# Substitutions in a minibinder against an HxlR family regulator

The target is an HxlR family transcriptional regulator from Alphaproteobacteria.

Target sequence: MIISLSQYGTLRFNELKRNLGISQRMLSRTLRELERDGLVNRTYHPTIPPKVEYNLTSMGESFREPVNALGQWALENLVTIDAARETYDAAAEANAS

Starting binder sequence: QNPFSFAENLFNIARVLGSPKLARIAKVIFAILVAEEEEKGEEILVRRGRREYRRKRRRLRRLKRLASRQFDLLDQ

All structures and effects described here are model predictions, untested by experiment.

## N9D+A31P

What does N9D+A31P do to the starting binder?

The modelled interaction gets much weaker. Originally, binder Asn9 in helix 1 hydrogen-bonds to target Asn68, and binder Ala31 in helix 2 rests against target Leu16 and Ile22. The mutant cannot be placed reliably. Proline may disrupt the helix, though the new charge could also contribute.

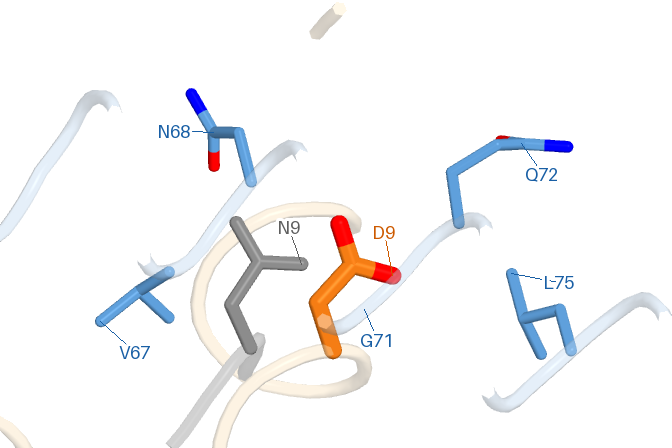
N9D near target Val67, Asn68 and Gly71, with the old side chain gray, the new one orange and target residues blue. Dashes in these pictures mark polar contacts in a single prediction; the description keeps to bonds found in a majority of the models.

## P3D+L17R+K27V+V28R

How does P3D+L17R+K27V+V28R fare?

It is predicted to diminish binding sharply, leaving no dependable pose. Binder Pro3 and Leu17 hardly engage the target, whereas Lys27 meets target Ile22 and Met26, and Val28 meets target Leu27 and Thr30. Forcing a charged arginine into that largely nonpolar patch is a plausible cause.

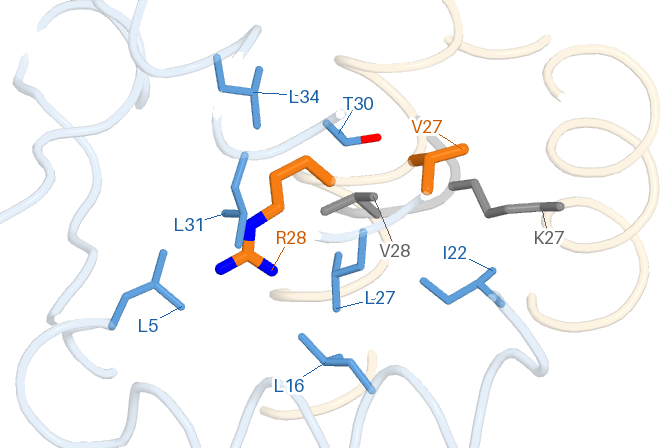
V28R and K27V near target Ile22, Leu27 and Thr30.

## N9T+I13K+A31V+A35V

What follows from N9T+I13K+A31V+A35V?

The predicted effect is strongly negative, and the binder's placement becomes uncertain. Binder Ile13 normally covers target Val67, Leu70 and Gly71, which offer lysine no countercharge. The other substitutions add beta-branched residues, which may strain the helices.

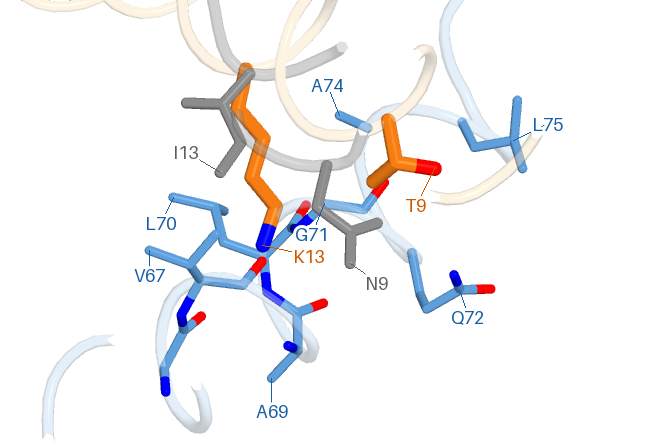
I13K and N9T, overlaid on the earlier pose, near target Val67, Leu70 and Gly71.

## N12E+I13L

What happens with N12E+I13L in helix 1?

The modelled interaction becomes far weaker, with no reliable arrangement. Binder Asn12 lies against target Leu75 and Leu78, probably poor neighbors for glutamate. Leucine keeps binder position 13 hydrophobic but changes its shape, so either substitution could be responsible.

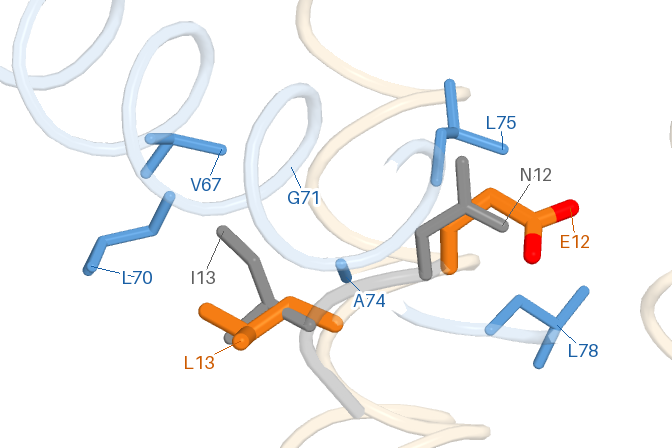
N12E and I13L near target Val67, Leu75 and Leu78.

## R15L+V28I

How does R15L+V28I compare with the start?

A large loss of binding is predicted, and the pose is unresolved. Leucine cannot reproduce the salt bridge from binder Arg15 to target Asp82. Isoleucine may also crowd target Leu27 and Thr30, where binder Val28 fits.

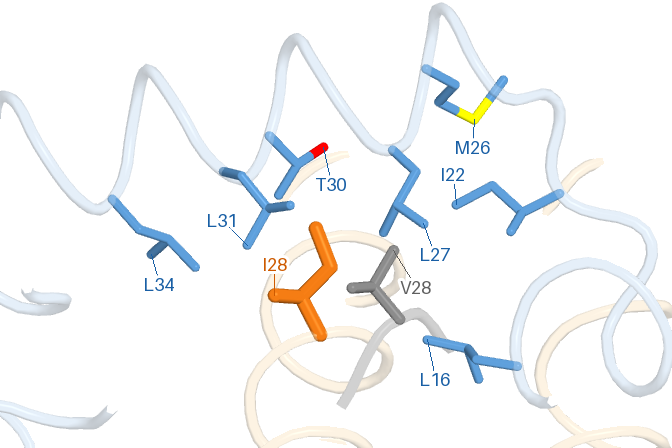
V28I near target Leu27, Thr30 and Leu31.

## N12E+E39M

What about N12E+E39M?

This pair is predicted to diminish binding greatly, and yields no trustworthy complex. Binder Glu39 has no consistent target partner, so suspicion falls on the charge replacing binder Asn12 beside target Leu75 and Leu78.

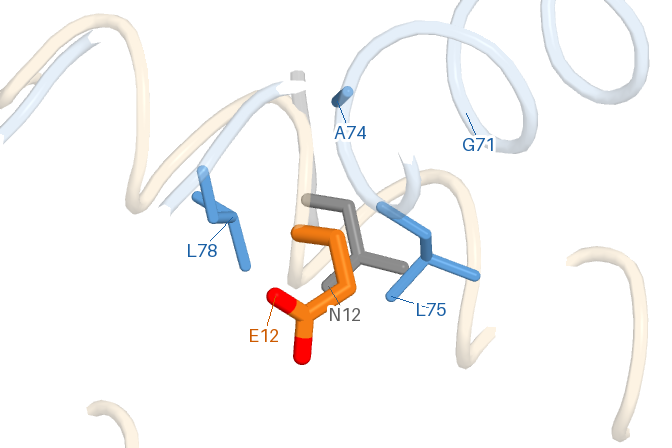
N12E near target Ala74, Leu75 and Leu78.

## N9A+N12E

Where does N9A+N12E lead?

Its predicted effect is strongly negative, so the start remains the best design so far. No pose is convincing, and alanine cannot supply binder Asn9's hydrogen bond to target Asn68. Every mutant containing N12E fares badly, although none isolates it.

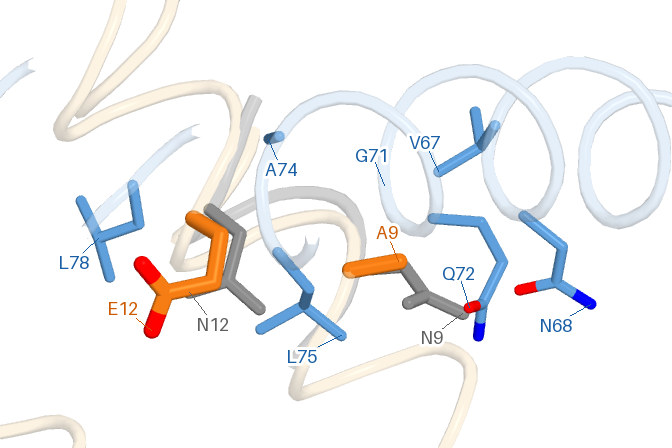
N9A and N12E near target Asn68, Leu75 and Leu78.

## A35G

What does A35G in helix 2 do alone?

The modelled interaction gets stronger, and A35G is carried forward. Binder Ala35 grazes target Leu16, while glycine grazes target Met1 in a shifted pose. Binder Phe6, Lys27 and Val28 gain packing against target Leu56, Leu20 and Leu31, respectively, as salt bridges to target Glu33 and Asp37 disappear. Removing the methyl group may let the helices settle onto more hydrophobic surface.

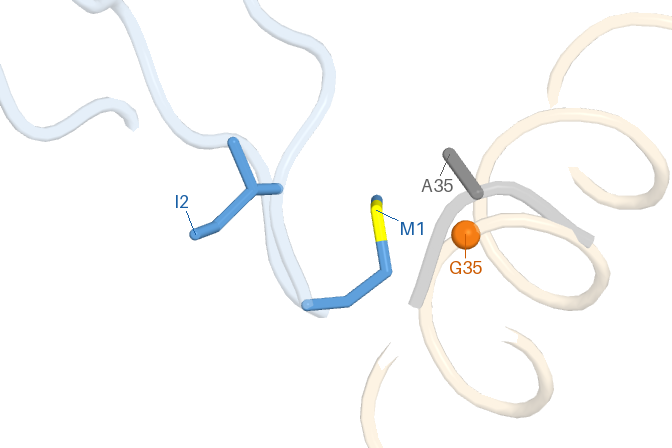
A35G near target Met1 and Ile2, with the old binder overlaid on the new pose.

## N9T+I13L+R15D+I32L

How does this design respond to N9T+I13L+R15D+I32L?

Predicted binding diminishes steeply, and the mutant has no clear placement. Aspartate replaces binder Arg15's attraction to target Asp82 with likely repulsion. The other substitutions may disturb the hydrogen bond to target Asn68 and the packing around target Val67 and Tyr54.

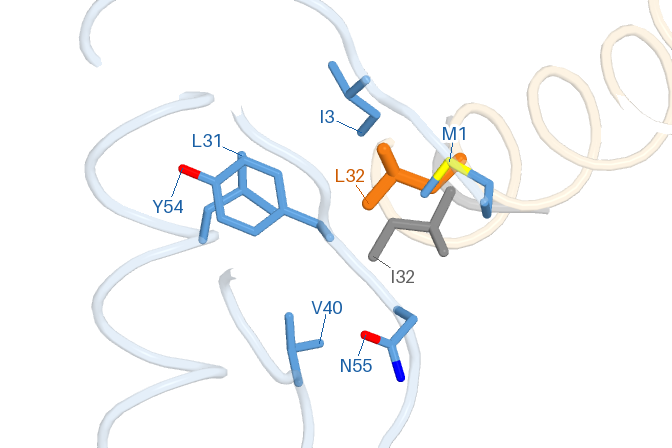
I32L, overlaid on the earlier pose, near target Met1, Val40 and Tyr54.

## I32L+L33F

What comes of I32L+L33F in helix 2?

The predicted effect is negative. Binder Ile32 contacts target Met1, Val40 and Tyr54, but leucine instead meets target Ile3, Phe13 and Leu27. Binder Leu33 skims target Arg64, whereas phenylalanine finds no steady partner. Binder Phe6 also loses target Leu56 and Phe63, suggesting a poorer fit beyond the substituted sites.

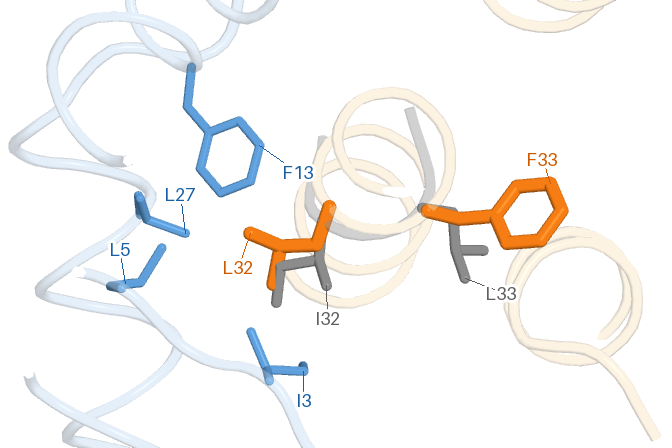
I32L and L33F with target Ile3, Phe13 and Leu27, the old binder overlaid on the new pose.

## N12A+E39K+S68I+D72R

What is the effect of N12A+E39K+S68I+D72R?

It is predicted to boost binding, and all four substitutions are kept. Binder residue 12 moves from target Leu78 to Leu75, and binder residue 39 trades a hydrogen bond to the target Met1 backbone for packing against Ile2.

In helix 3, binder Ile68 reaches target Leu16, Asn19 and Leu20, where serine made no lasting contact. Binder Arg72 hydrogen-bonds to target Asn19, which aspartate only brushed. Recruiting this helix plausibly helps, but no single substitution can be credited.

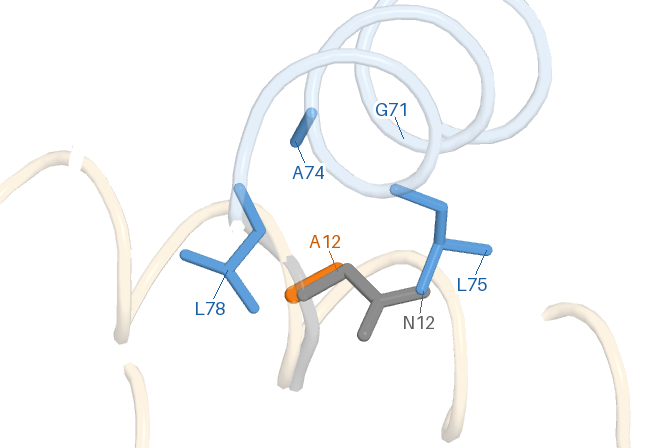
N12A near target Ala74, Leu75 and Leu78.

## P3G+K27Q

How does P3G+K27Q compare with the best design so far?

The modelled interaction is much weaker and lacks a credible pose. Binder Lys27 lies along target Leu20 and Ile22 and hydrogen-bonds to the Leu20 backbone, which the shorter glutamine may not reach. Binder Pro3 only skims target Arg64, but glycine could loosen its loop.

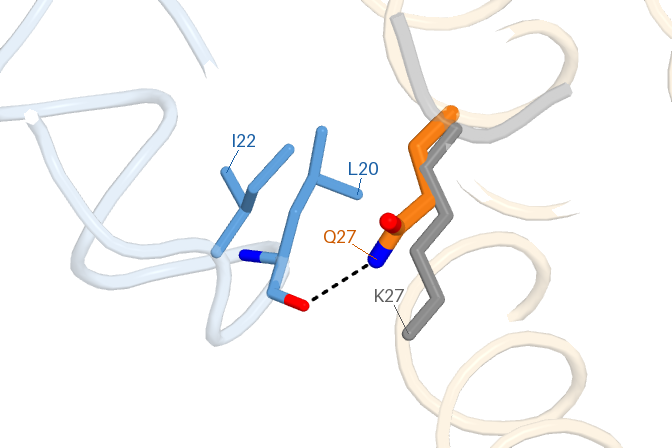
K27Q near target Leu20 and Ile22.

## V16E

What if helix 1 receives V16E alone?

The predicted effect is strongly negative, with no settled pose. Binder Val16 nestles against target Ala74 and Ile81, and its backbone hydrogen-bonds to target Arg85. Burying a carboxylate there probably costs more than the nearby arginine can repay.

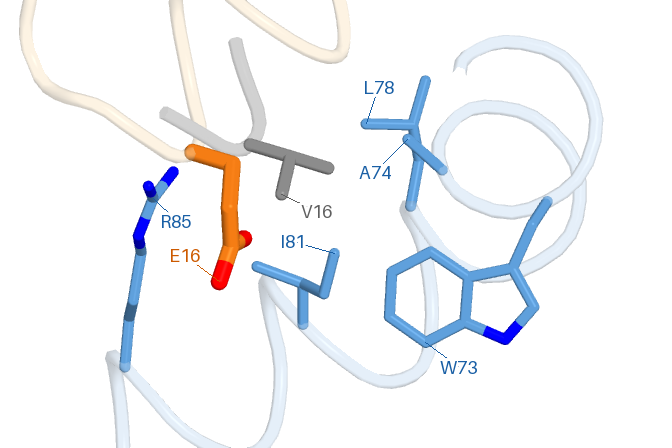
V16E near target Ala74, Ile81 and Arg85.

## F30L+F71I

What happens when F30L+F71I replaces two aromatic rings?

The modelled interaction strengthens, making this the best design so far. Binder Phe30 touches target Leu16 and Leu20, while leucine retains only Leu16. Binder residue 71 stays against target Leu20, and binder Ile68 gains target Glu15. Smaller side chains may help helices 2 and 3 share this patch.

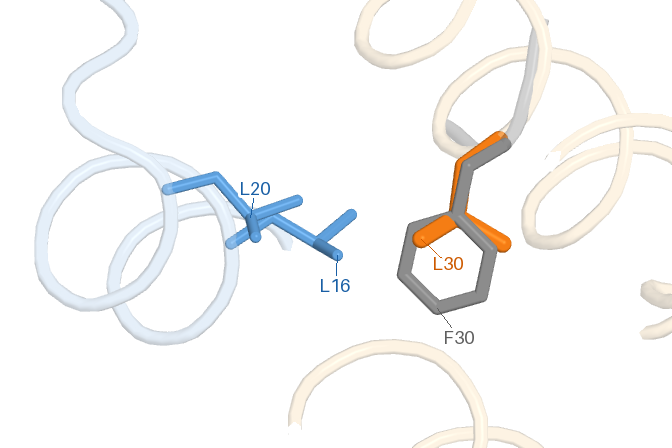
F30L near target Leu16 and Leu20.

## I29L+A31I

How does I29L+A31I in helix 2 turn out?

The predicted effect is positive, and both substitutions stay. Binder Ala31 only grazes target Phe13 and Leu16, whereas isoleucine packs against both, plus Leu20 and Leu27. Binder Leu29 firms up a marginal contact with target Leu56. Fuller hydrophobic packing probably outweighs a lost salt bridge between binder Lys64 and target Glu15.

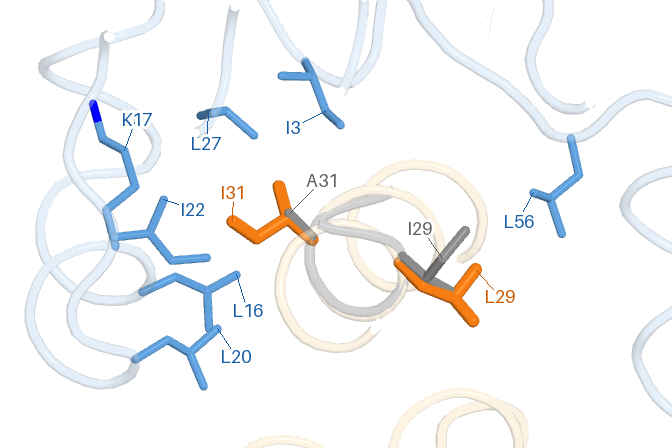
A31I and I29L near target Leu16, Leu20, Leu27 and Leu56.

## I31A+I71F

What does restoring two original residues with I31A+I71F do?

It is predicted to diminish binding. Binder Ala31 keeps only target Phe13 from isoleucine's hydrophobic cluster, while binder residue 71 meets target Leu20 either way. The emptied space is the likelier explanation, though the substitutions are not separated.

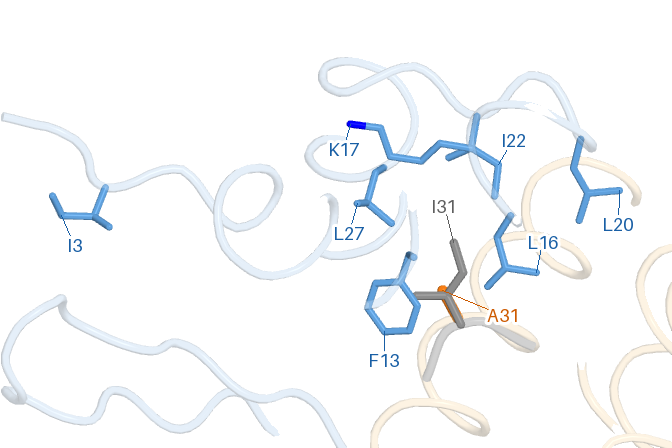
I31A near target Phe13, Leu16, Leu20 and Leu27.

## A12M+K39D

What results from A12M+K39D?

Predicted binding is essentially unchanged, and the pair is not adopted. Binder Met12 adds target Ala74 to alanine's contact with Leu75. Binder residue 39 swaps a salt bridge with target Glu53 for one with Arg12 and also engages Ile2. Lost hydrogen bonds to target Arg64, Gln72 and Arg85 may offset these gains.

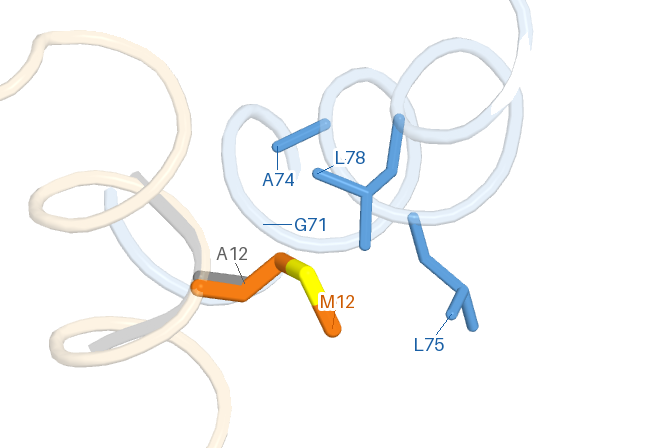
A12M near target Ala74 and Leu75.

## L30W

How does L30W in helix 2 fare?

The modelled interaction gets far weaker. Binder Leu30 now contacts target Leu20, and tryptophan keeps that contact and adds Leu16, while binder Pro3 loses its backbone hydrogen bond to target Arg64. These changes do not explain so large a drop, though crowding by the ring is possible.

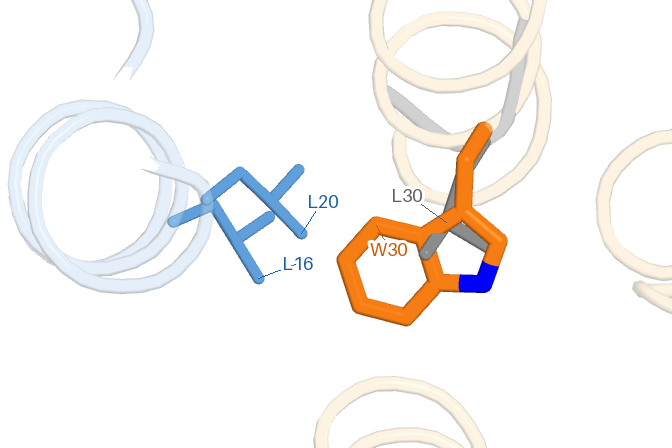
L30W near target Leu16 and Leu20.

## What the target wants from a binder

The best design overall carries N12A+I29L+F30L+A31I+A35G+E39K+S68I+F71I+D72R. It has a confidently modelled interface and is predicted to bind far more strongly than the start.

Its sequence: QNPFSFAENLFAIARVLGSPKLARIAKVLLIILVGEEEKKGEEILVRRGRREYRRKRRRLRRLKRLAIRQIRLLDQ

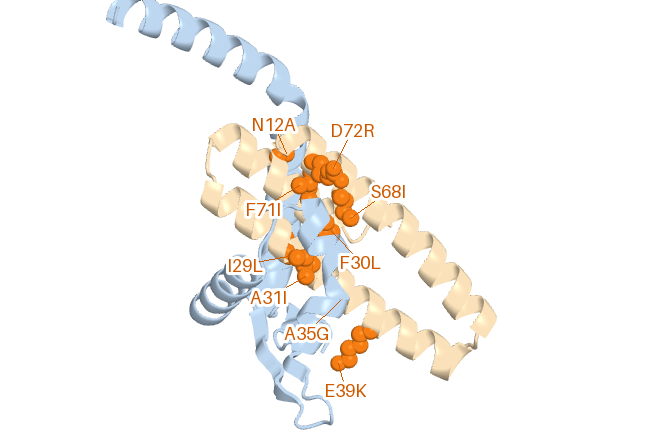
The final complex, with the target pale blue, the binder pale orange and side chains that differ from the start as orange spheres.

On binder helix 1, the predictions favor hydrophobic Phe6, Ile13 and Val16 along the target surface from Phe63 to Ile81. Binder Asn9 supplies hydrogen bonds to target Asn68 and Gln72, and binder Arg15 pairs with target Asp82. Binder position 12 appears to accept alanine or methionine.

On binder helix 2, they favor Lys27 beside target Leu20, aliphatic side chains at positions 28 to 32, and glycine at 35, with Ile31 filling the cluster around target Phe13 and Leu16. Binder position 39 seems to tolerate either charge. On helix 3, the favored designs extend the hydrophobic surface with isoleucines at 68 and 71.

The predictions argue most directly against glutamate at binder position 16 and tryptophan at 30. Evidence from combined substitutions also discourages glutamate at 12, positive charge at 13 or 28, proline at 31, and replacing binder Asn9, Arg15, Lys27 or Ile32.